Our starting design is a 94-residue minibinder that rests a long loop and its third helix against a bacterial target, a HicB-like antitoxin domain-containing protein.

The binder starts as: MSKETKEALKIIKEIQKLLENFDPNDEKQVEKLKELLIKLDKLKKAVGIPSPPSIPGYHIKKLPFTSGKVSKKEIERYLKNLKRYLRKAERILQ

The target is: MKATKNLTYRVVVEKEKYKDGSTVYVSQVPTLGISDYGPTIEEALDNTQKLIKFHIESLIEEGEEVPGPDDANNIIVTNSEVSISSNRKLVLT

Predicted structure:
């Protein structure tokens, strides 16, 4: 008997603005080292799901180990703000 | 075989050839890779394959290999993943 295995992977989505004024949502899957995108969050996530499946299937077909899965319940993502005061130049990338 | 499938296979093979001795510091090669990936991305729905992967955090319009923002190891991992994507896409479309 062969059972379907459901695998969960974390996806981080960020909004990017380009110099031509367009925006895109860029996704990344840190555990697999792959990335996708779309014009909306929903499309970026949909594209990412398809790419994840494709990537994992490729790994299996080529006899490679499949990284992960991720544990969906052990993550908090937040922002941290700091205030910087200095007489020296602040160089940002 | 559809016209779109033949074109996608041609592009896949062109990328695979470019990647055989790819130099990520050669801006002409990087621009050619970007051009080919964009062309393949436009065909993805017609031929039933997912988007070609991009460098994590970037759209395929940006391949920031010389920017200093992407390490050599990240570039190598990306190229390995791209080559794997191309092999499966080729298998599907042949």
């Amino acid at each position: 008997m062969k059972a379907t295995k459901n695998l969960t992977y974390r996806v981080v989505v960020e909004k990017e603005k380009y110099k031509d004024g367009s925006t895109v949502y860029v996704s990344q899957v840190p555990t697999l080292g792959i990335s996708d995108y779309g014009p909306t969050i929903e499309e970026a996530l949909d594209n990412t799901q398809k790419l994840i499946k494709f990537h994992i299937e490729s790994l299996i077909e080529e006899g490679e180990e499949v990284p992960g899965p991720d544990d969906a319940n052990n993550i908090i993502v937040t922002n941290s703000e700091v205030s910087i005061s200095s007489n020296r130049k602040l160089v940002l990338t | 075989m559809s016209k779109e499938t033949k074109e996608a296979l041609k592009i896949i093979k062109e990328i695979q050839k470019l990647l055989e001795n790819f130099d990520p510091n050669d801006e002409k090669q990087v621009e050619k890779l970007k051009e080919l990936l964009i062309k393949l991305d436009k065909l993805k729905k017609a031929v039933g394959i997912p988007s070609p992967p991009s460098i994590p955090g970037y759209h395929i319009k940006k391949l920031p290999f010389t920017s200093g923002k992407v390490s050599k190891k990240e570039i190598e991992r990306y190229l390995k993943n791209l080559k794997r994507y191309l092999r499966k896409a080729e298998r599907i479309l042949q």

The structures here are computed rather than measured, and so is every verdict on whether a mutation strengthens, weakens or preserves binding. Mutations are always in the binder, and I call out target residues as such.

The binder's loop follows a target strand, with S54 pairing backbone to backbone with target S35 and H59 lying against target Y18, V24 and Y37. From helix 2, D41 hydrogen bonds to target Y37. P50, Y85 and I92 gather around target F54. Along helix 3, R77 and N81 bond to the target's backbone, while R84, R87, K88 and R91 face an acidic patch made of target E57, E61 and E62. Each mutant is compared with the parent sequence, meaning the best design so far.

We begin with S54G+H59E, which ranks better. Glycine gives up the serine's side-chain hydrogen bonding but keeps the backbone pairing with target S35. E59 retains only target Y18 of the histidine's partners, while I55 settles against target Y37 and K62 forms a salt bridge with target E16. The loop may simply fit better, though we cannot credit either mutation alone. Both are carried forward.

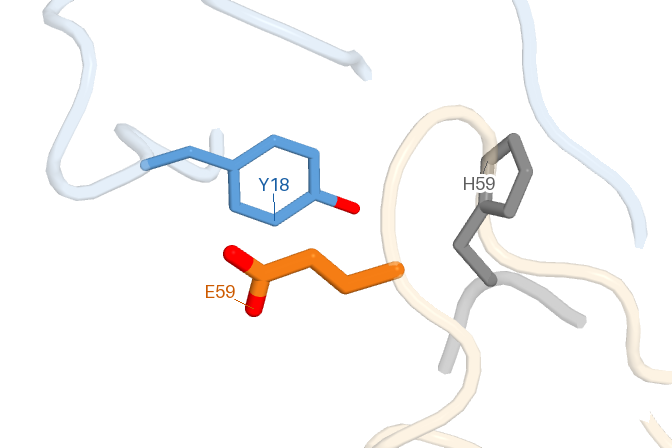
H59E is shown beside target Y18, with the old side chain gray, the new one orange and the target's residues blue. Each close-up shows one of several predicted models, with close polar atoms joined by dashes; the text counts only contacts that most of the models share.

With D41N+E59Y, predicted affinity rises. N41 keeps the hydrogen bond to target Y37 without the aspartate's charge, and Y59 exchanges target Y18 for target V26 and Y37. Shedding negative charge or adding ring contacts could each contribute. This mutant becomes the parent sequence.

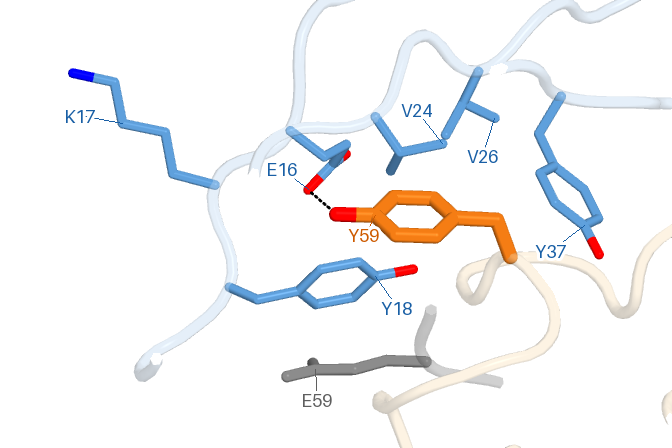
E59Y is shown with target Y18, V24, V26 and Y37.

Y59K+N81H is expected to be a weaker binder. K59 leaves target V26 and Y37 for target Y18. On helix 3, N81 bonds to the backbone of both target L32 and G33, whereas histidine keeps only the former bond. An amide may suit this stretch better than a ring, although the two mutations are not separated. We keep neither.

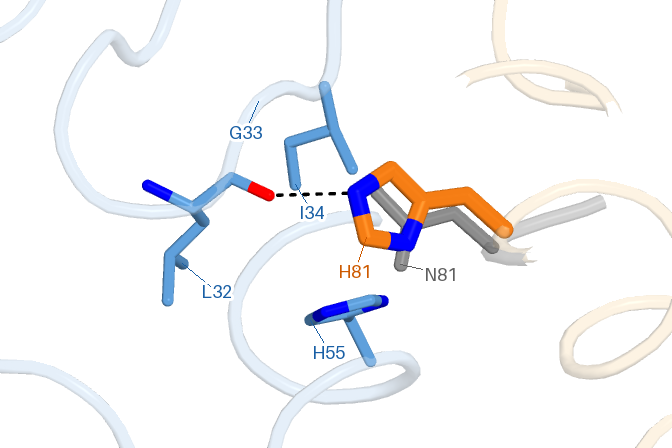
N81H appears among target L32, G33, I34 and H55.

K62M+K88Y ranks worse. In the loop, methionine touches target Y18 as the lysine does. On helix 3, Y88 still lies against target F54 and S58 but cannot form the salt bridges to target E57 and E61. The missing charge is a plausible cause, though N41 also loses its bond to target Y37.

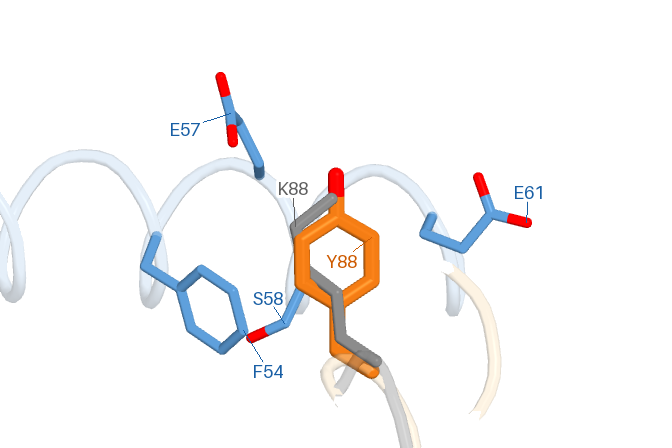
K88Y is drawn with target F54, E57, S58 and E61.

For N41V+I55L, predicted affinity is about unchanged. Valine cannot hydrogen bond to target Y37 and only grazes it, while loop position 55 stays at the fringe of target S35. This suggests the bond from position 41 is dispensable. The parent sequence stays as it is.

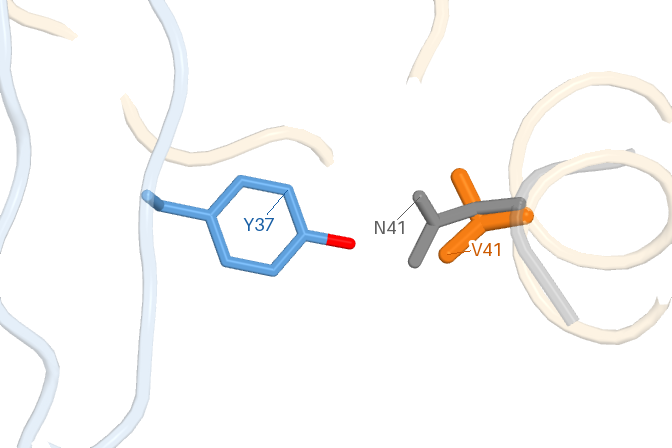
N41V is shown next to target Y37.

R77Y+K88I, both on helix 3, is expected to reduce affinity sharply. Tyrosine trades the arginine's bonds to the backbone of target P30 and T31 for a bond to that of target L32. I88 keeps contact with target F54 and S58 but has no salt bridges. The binder shifts, and N81 loses its backbone bonds too, so disturbing both sites may unseat the helix.

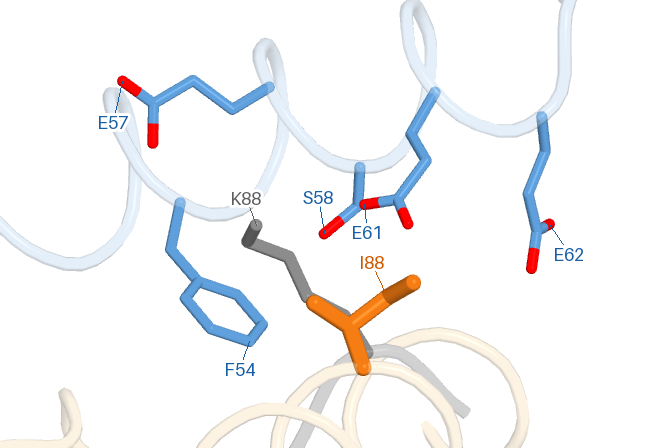
K88I appears with target F54, E57, S58, E61 and E62.

K88L on its own ranks worse. Leucine covers target F54, E57 and S58, but the salt bridges to target E57 and E61 are gone, as is the one from R91 to target E62. Lysine seems to do two jobs here, packing with its carbon chain and pairing with its charged tip. Tyrosine, isoleucine and leucine can do only the first.

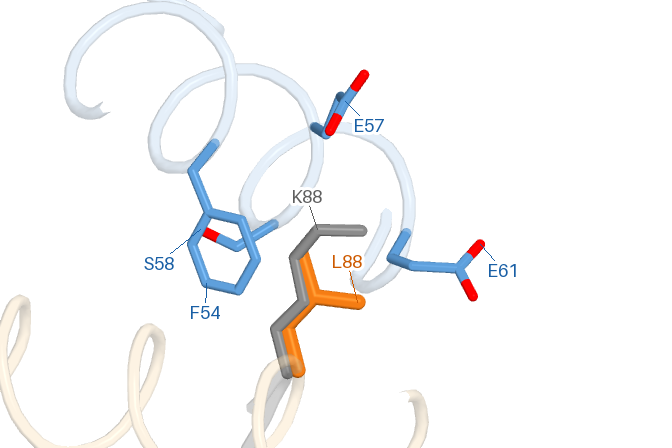
K88L is shown against target F54, E57, S58 and E61.

With K44R+P50L, predicted affinity falls steeply. In the parent sequence, K44 on helix 2 just brushes target N47, and P50 in the loop nestles against target K50, L51 and F54. The mutant cannot be placed reliably on the target, so we have no new contacts to read. Proline's rigid ring may hold the loop in shape, but that remains a guess.

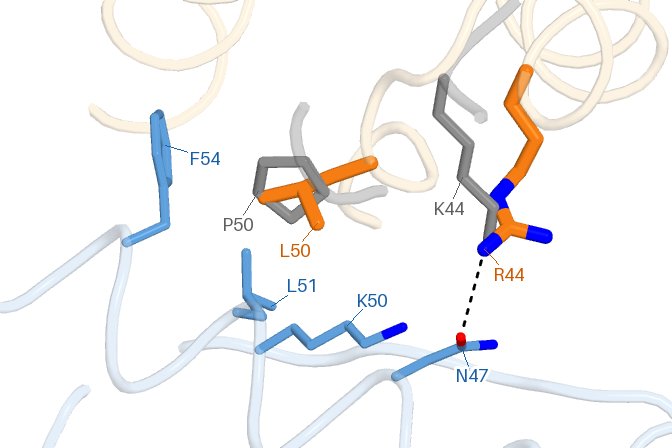
P50L and K44R are drawn with target N47, K50, L51 and F54.

K69Y+A89Y ranks far worse. Loop position 69 loses its contact with target T93. On helix 3, the tyrosine presses on target F54, which alanine scarcely reaches. The binder moves, taking P50 off target K50 and P53 off target L51, though new polar contacts form elsewhere. Perhaps the large ring crowds an already occupied patch.

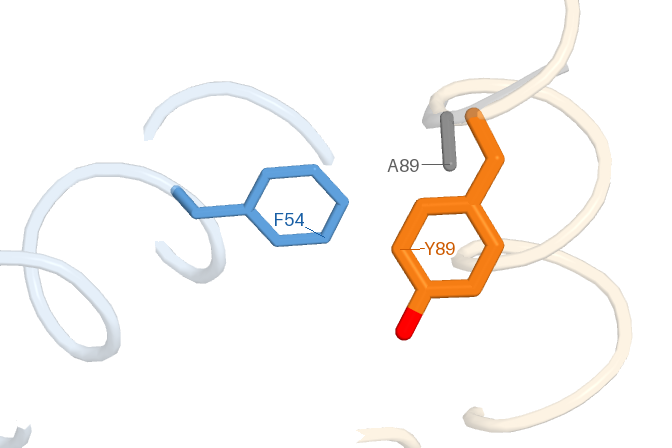
A89Y is shown beside target F54.

N41L+R91V is expected to be a much weaker binder. L41 replaces the hydrogen bond to target Y37 with nonpolar contact, and V91, near the end of helix 3, loses the salt bridges to target E61 and E62. The cost could come from those bridges, from valine's modest liking for helices, or from the leucine.

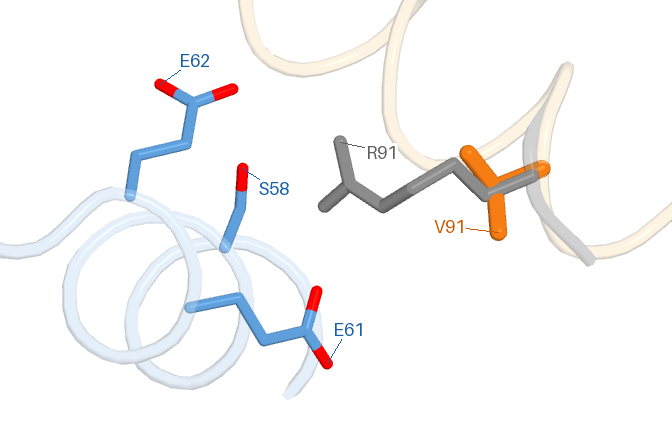
R91V appears with target S58, E61 and E62.

The loop mutant S51P+K62P ranks far worse. P51 touches target D36 and N47 but lacks the hydroxyl that lets serine bond to target D36, and P62 comes away from target Y18. Proline also removes a backbone NH and restricts the chain, so either substitution could strain the loop.

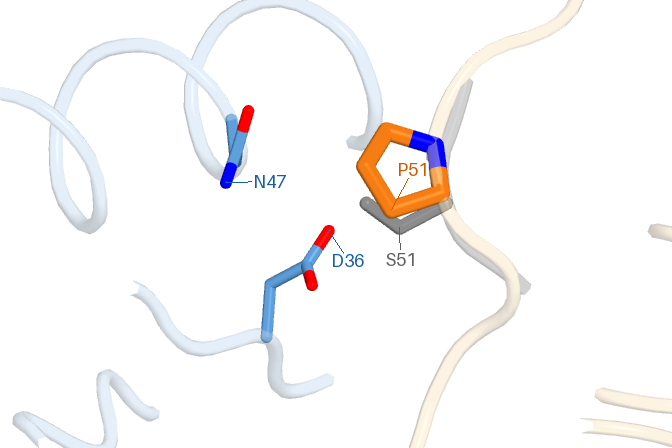
S51P is drawn with target D36 and N47.

I60L+A89M brings a large fall in predicted affinity. In the parent sequence, I60 in the loop has no lasting target contact and A89 only skims target F54. The mutant yields no trustworthy placement, so contacts do not explain the result. Both mutants that enlarge A89 fare badly, which hints at limited room, but each carries another mutation.

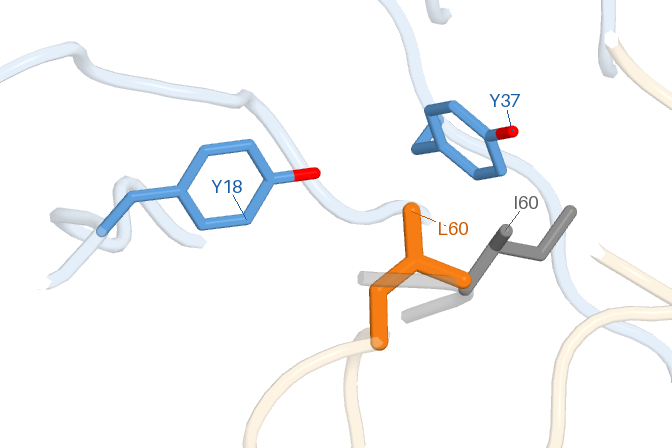
I60L is shown with target Y18 and Y37.

Y59S ranks about level with the parent sequence. Serine loses the contact with target V26, stays against target Y37 and hydrogen bonds to target Y18, while neighbouring loop residues pick up contacts of their own. Apparently the loop can compensate, and a ring is not required here. We keep the tyrosine.

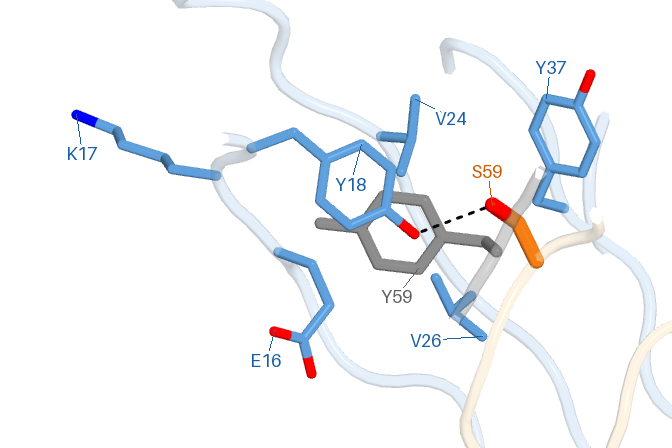
Y59S appears among target Y18, V24, V26 and Y37.

G54Q+R91M leaves predicted affinity much the same. Q54 preserves the backbone pairing and adds side-chain contact with target S35 and Y37, while M91 gives up the salt bridges to target E61 and E62. A gain may offset a loss, or both may be small. Either way, losing these bridges need not cause a drop like that of N41L+R91V. Neither mutation is kept.

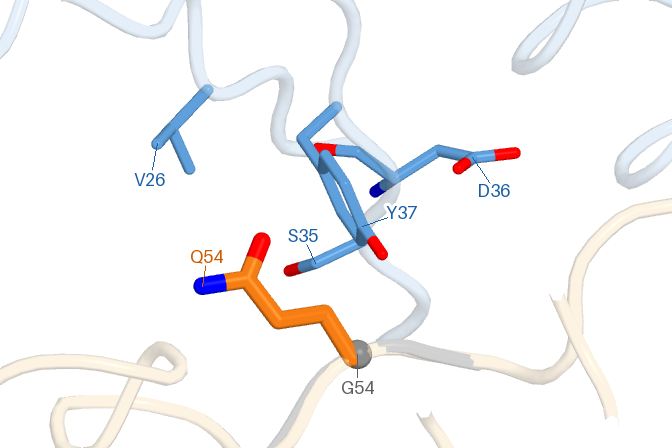
G54Q is drawn with target V26, S35, D36 and Y37.

R87E is expected to reduce affinity greatly. The arginine on helix 3 forms a salt bridge with target E62, and glutamate puts a negative charge beside that same carboxylate. R77 also loses its hold on target P30 and L32. This mutation stands alone, and turning attraction into repulsion is the likely explanation.

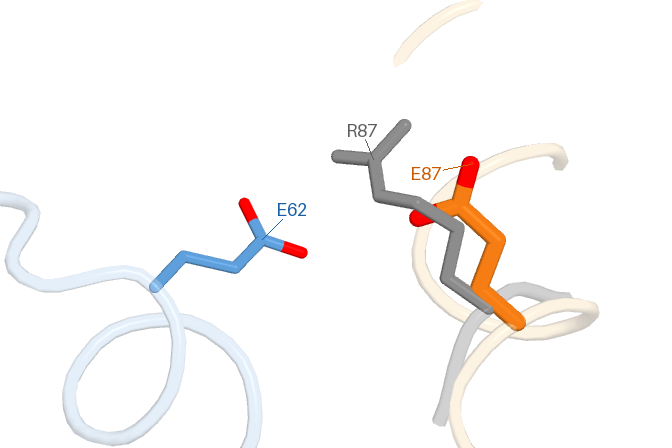
R87E is shown near target E62.

R84Q+R87I ranks far worse. In the parent sequence, both arginines pair with target E62, and R84 also lies along target S58 and L59. In the mutant the binder shifts, leaving Q84 in glancing contact with target Y37 and I87 without a steady partner. Together, these arginines appear to keep helix 3 in register.

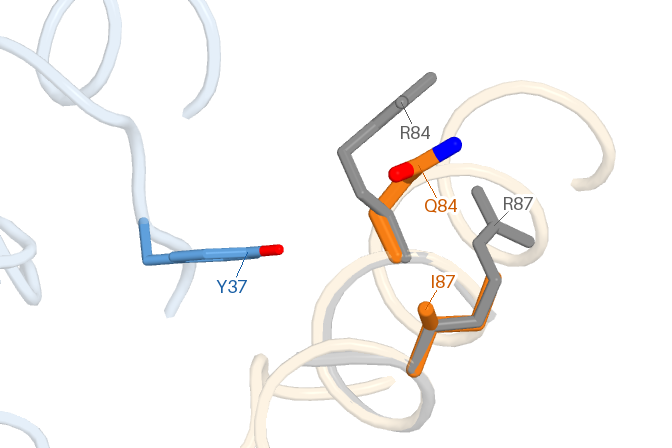
R84Q and R87I appear with target Y37.

With I60V, predicted affinity holds about steady. Neither isoleucine nor valine at this loop position makes lasting contact with the target, which may be why trimming one carbon matters so little. The parent sequence keeps I60.

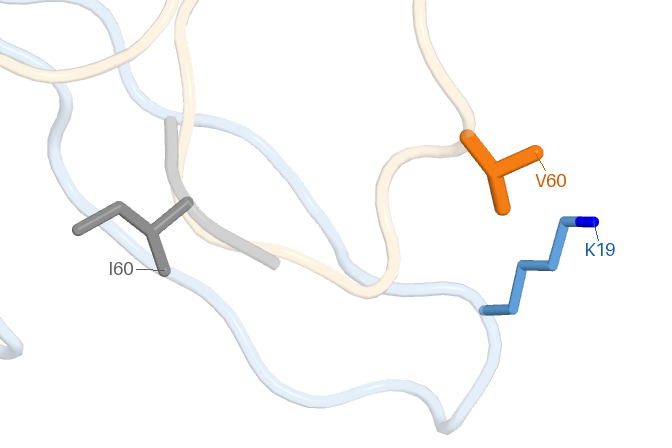
I60V is shown with target K19.

G54A is expected to enhance affinity. Alanine keeps the backbone pairing with target S35 and lays its methyl group against target S35 and Y37, although N41 loses its bond to that tyrosine. A small nonpolar side chain may add packing and steady the loop without the flexibility or polarity of glutamine. This mutation is carried forward.

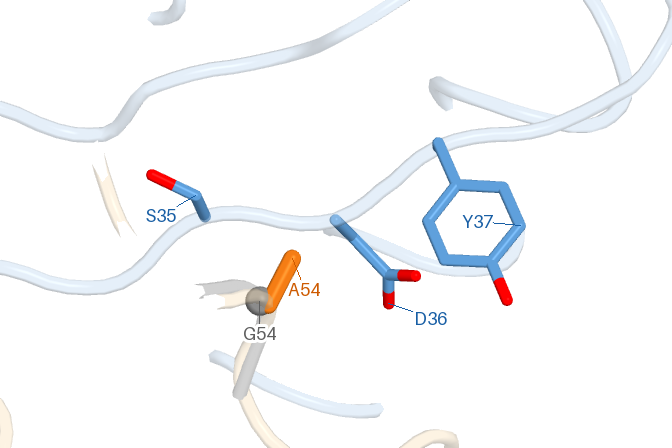
G54A is drawn with target S35, D36 and Y37.

That makes D41N+S54A+H59Y, written relative to the start, the best design overall. It ranks far better than the starting design, and its interface is predicted with confidence.

Its sequence is: MSKETKEALKIIKEIQKLLENFDPNDEKQVEKLKELLIKLNKLKKAVGIPSPPAIPGYYIKKLPFTSGKVSKKEIERYLKNLKRYLRKAERILQ

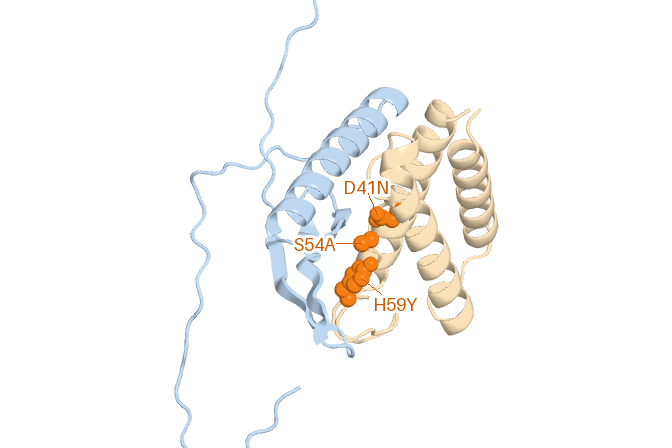
The whole final complex is shown with the target pale blue, the binder pale orange and the side chains that differ from the start as orange spheres.

So what does this target want? The predictions favor a positively charged helix face opposite target E57, E61 and E62. The clearest evidence is for R87 and K88, each tested alone. R84 is supported only jointly with R87, and R91 looks replaceable in at least one setting. Earlier in the helix, the favored design keeps R77 and N81 as hydrogen-bond donors to the backbone from target P30 to G33. It also covers the hydrophobic patch at target L51 and F54 with P50, P53, Y85 and I92, though none of these is tested in isolation.

In the loop, the predictions favor backbone pairing with target S35 from a small residue, with alanine preferred to glycine at 54, and the best design retains S51 bonded to target D36. There is latitude nearby: position 59 accepts tyrosine or serine, 60 isoleucine or valine, and 41 asparagine or, alongside I55L, valine. What the predictions argue against is a negative charge at 87 or a hydrophobic replacement for K88 and, less certainly because the mutations come in pairs, bulk at 89, removal of P50 or new prolines in the loop.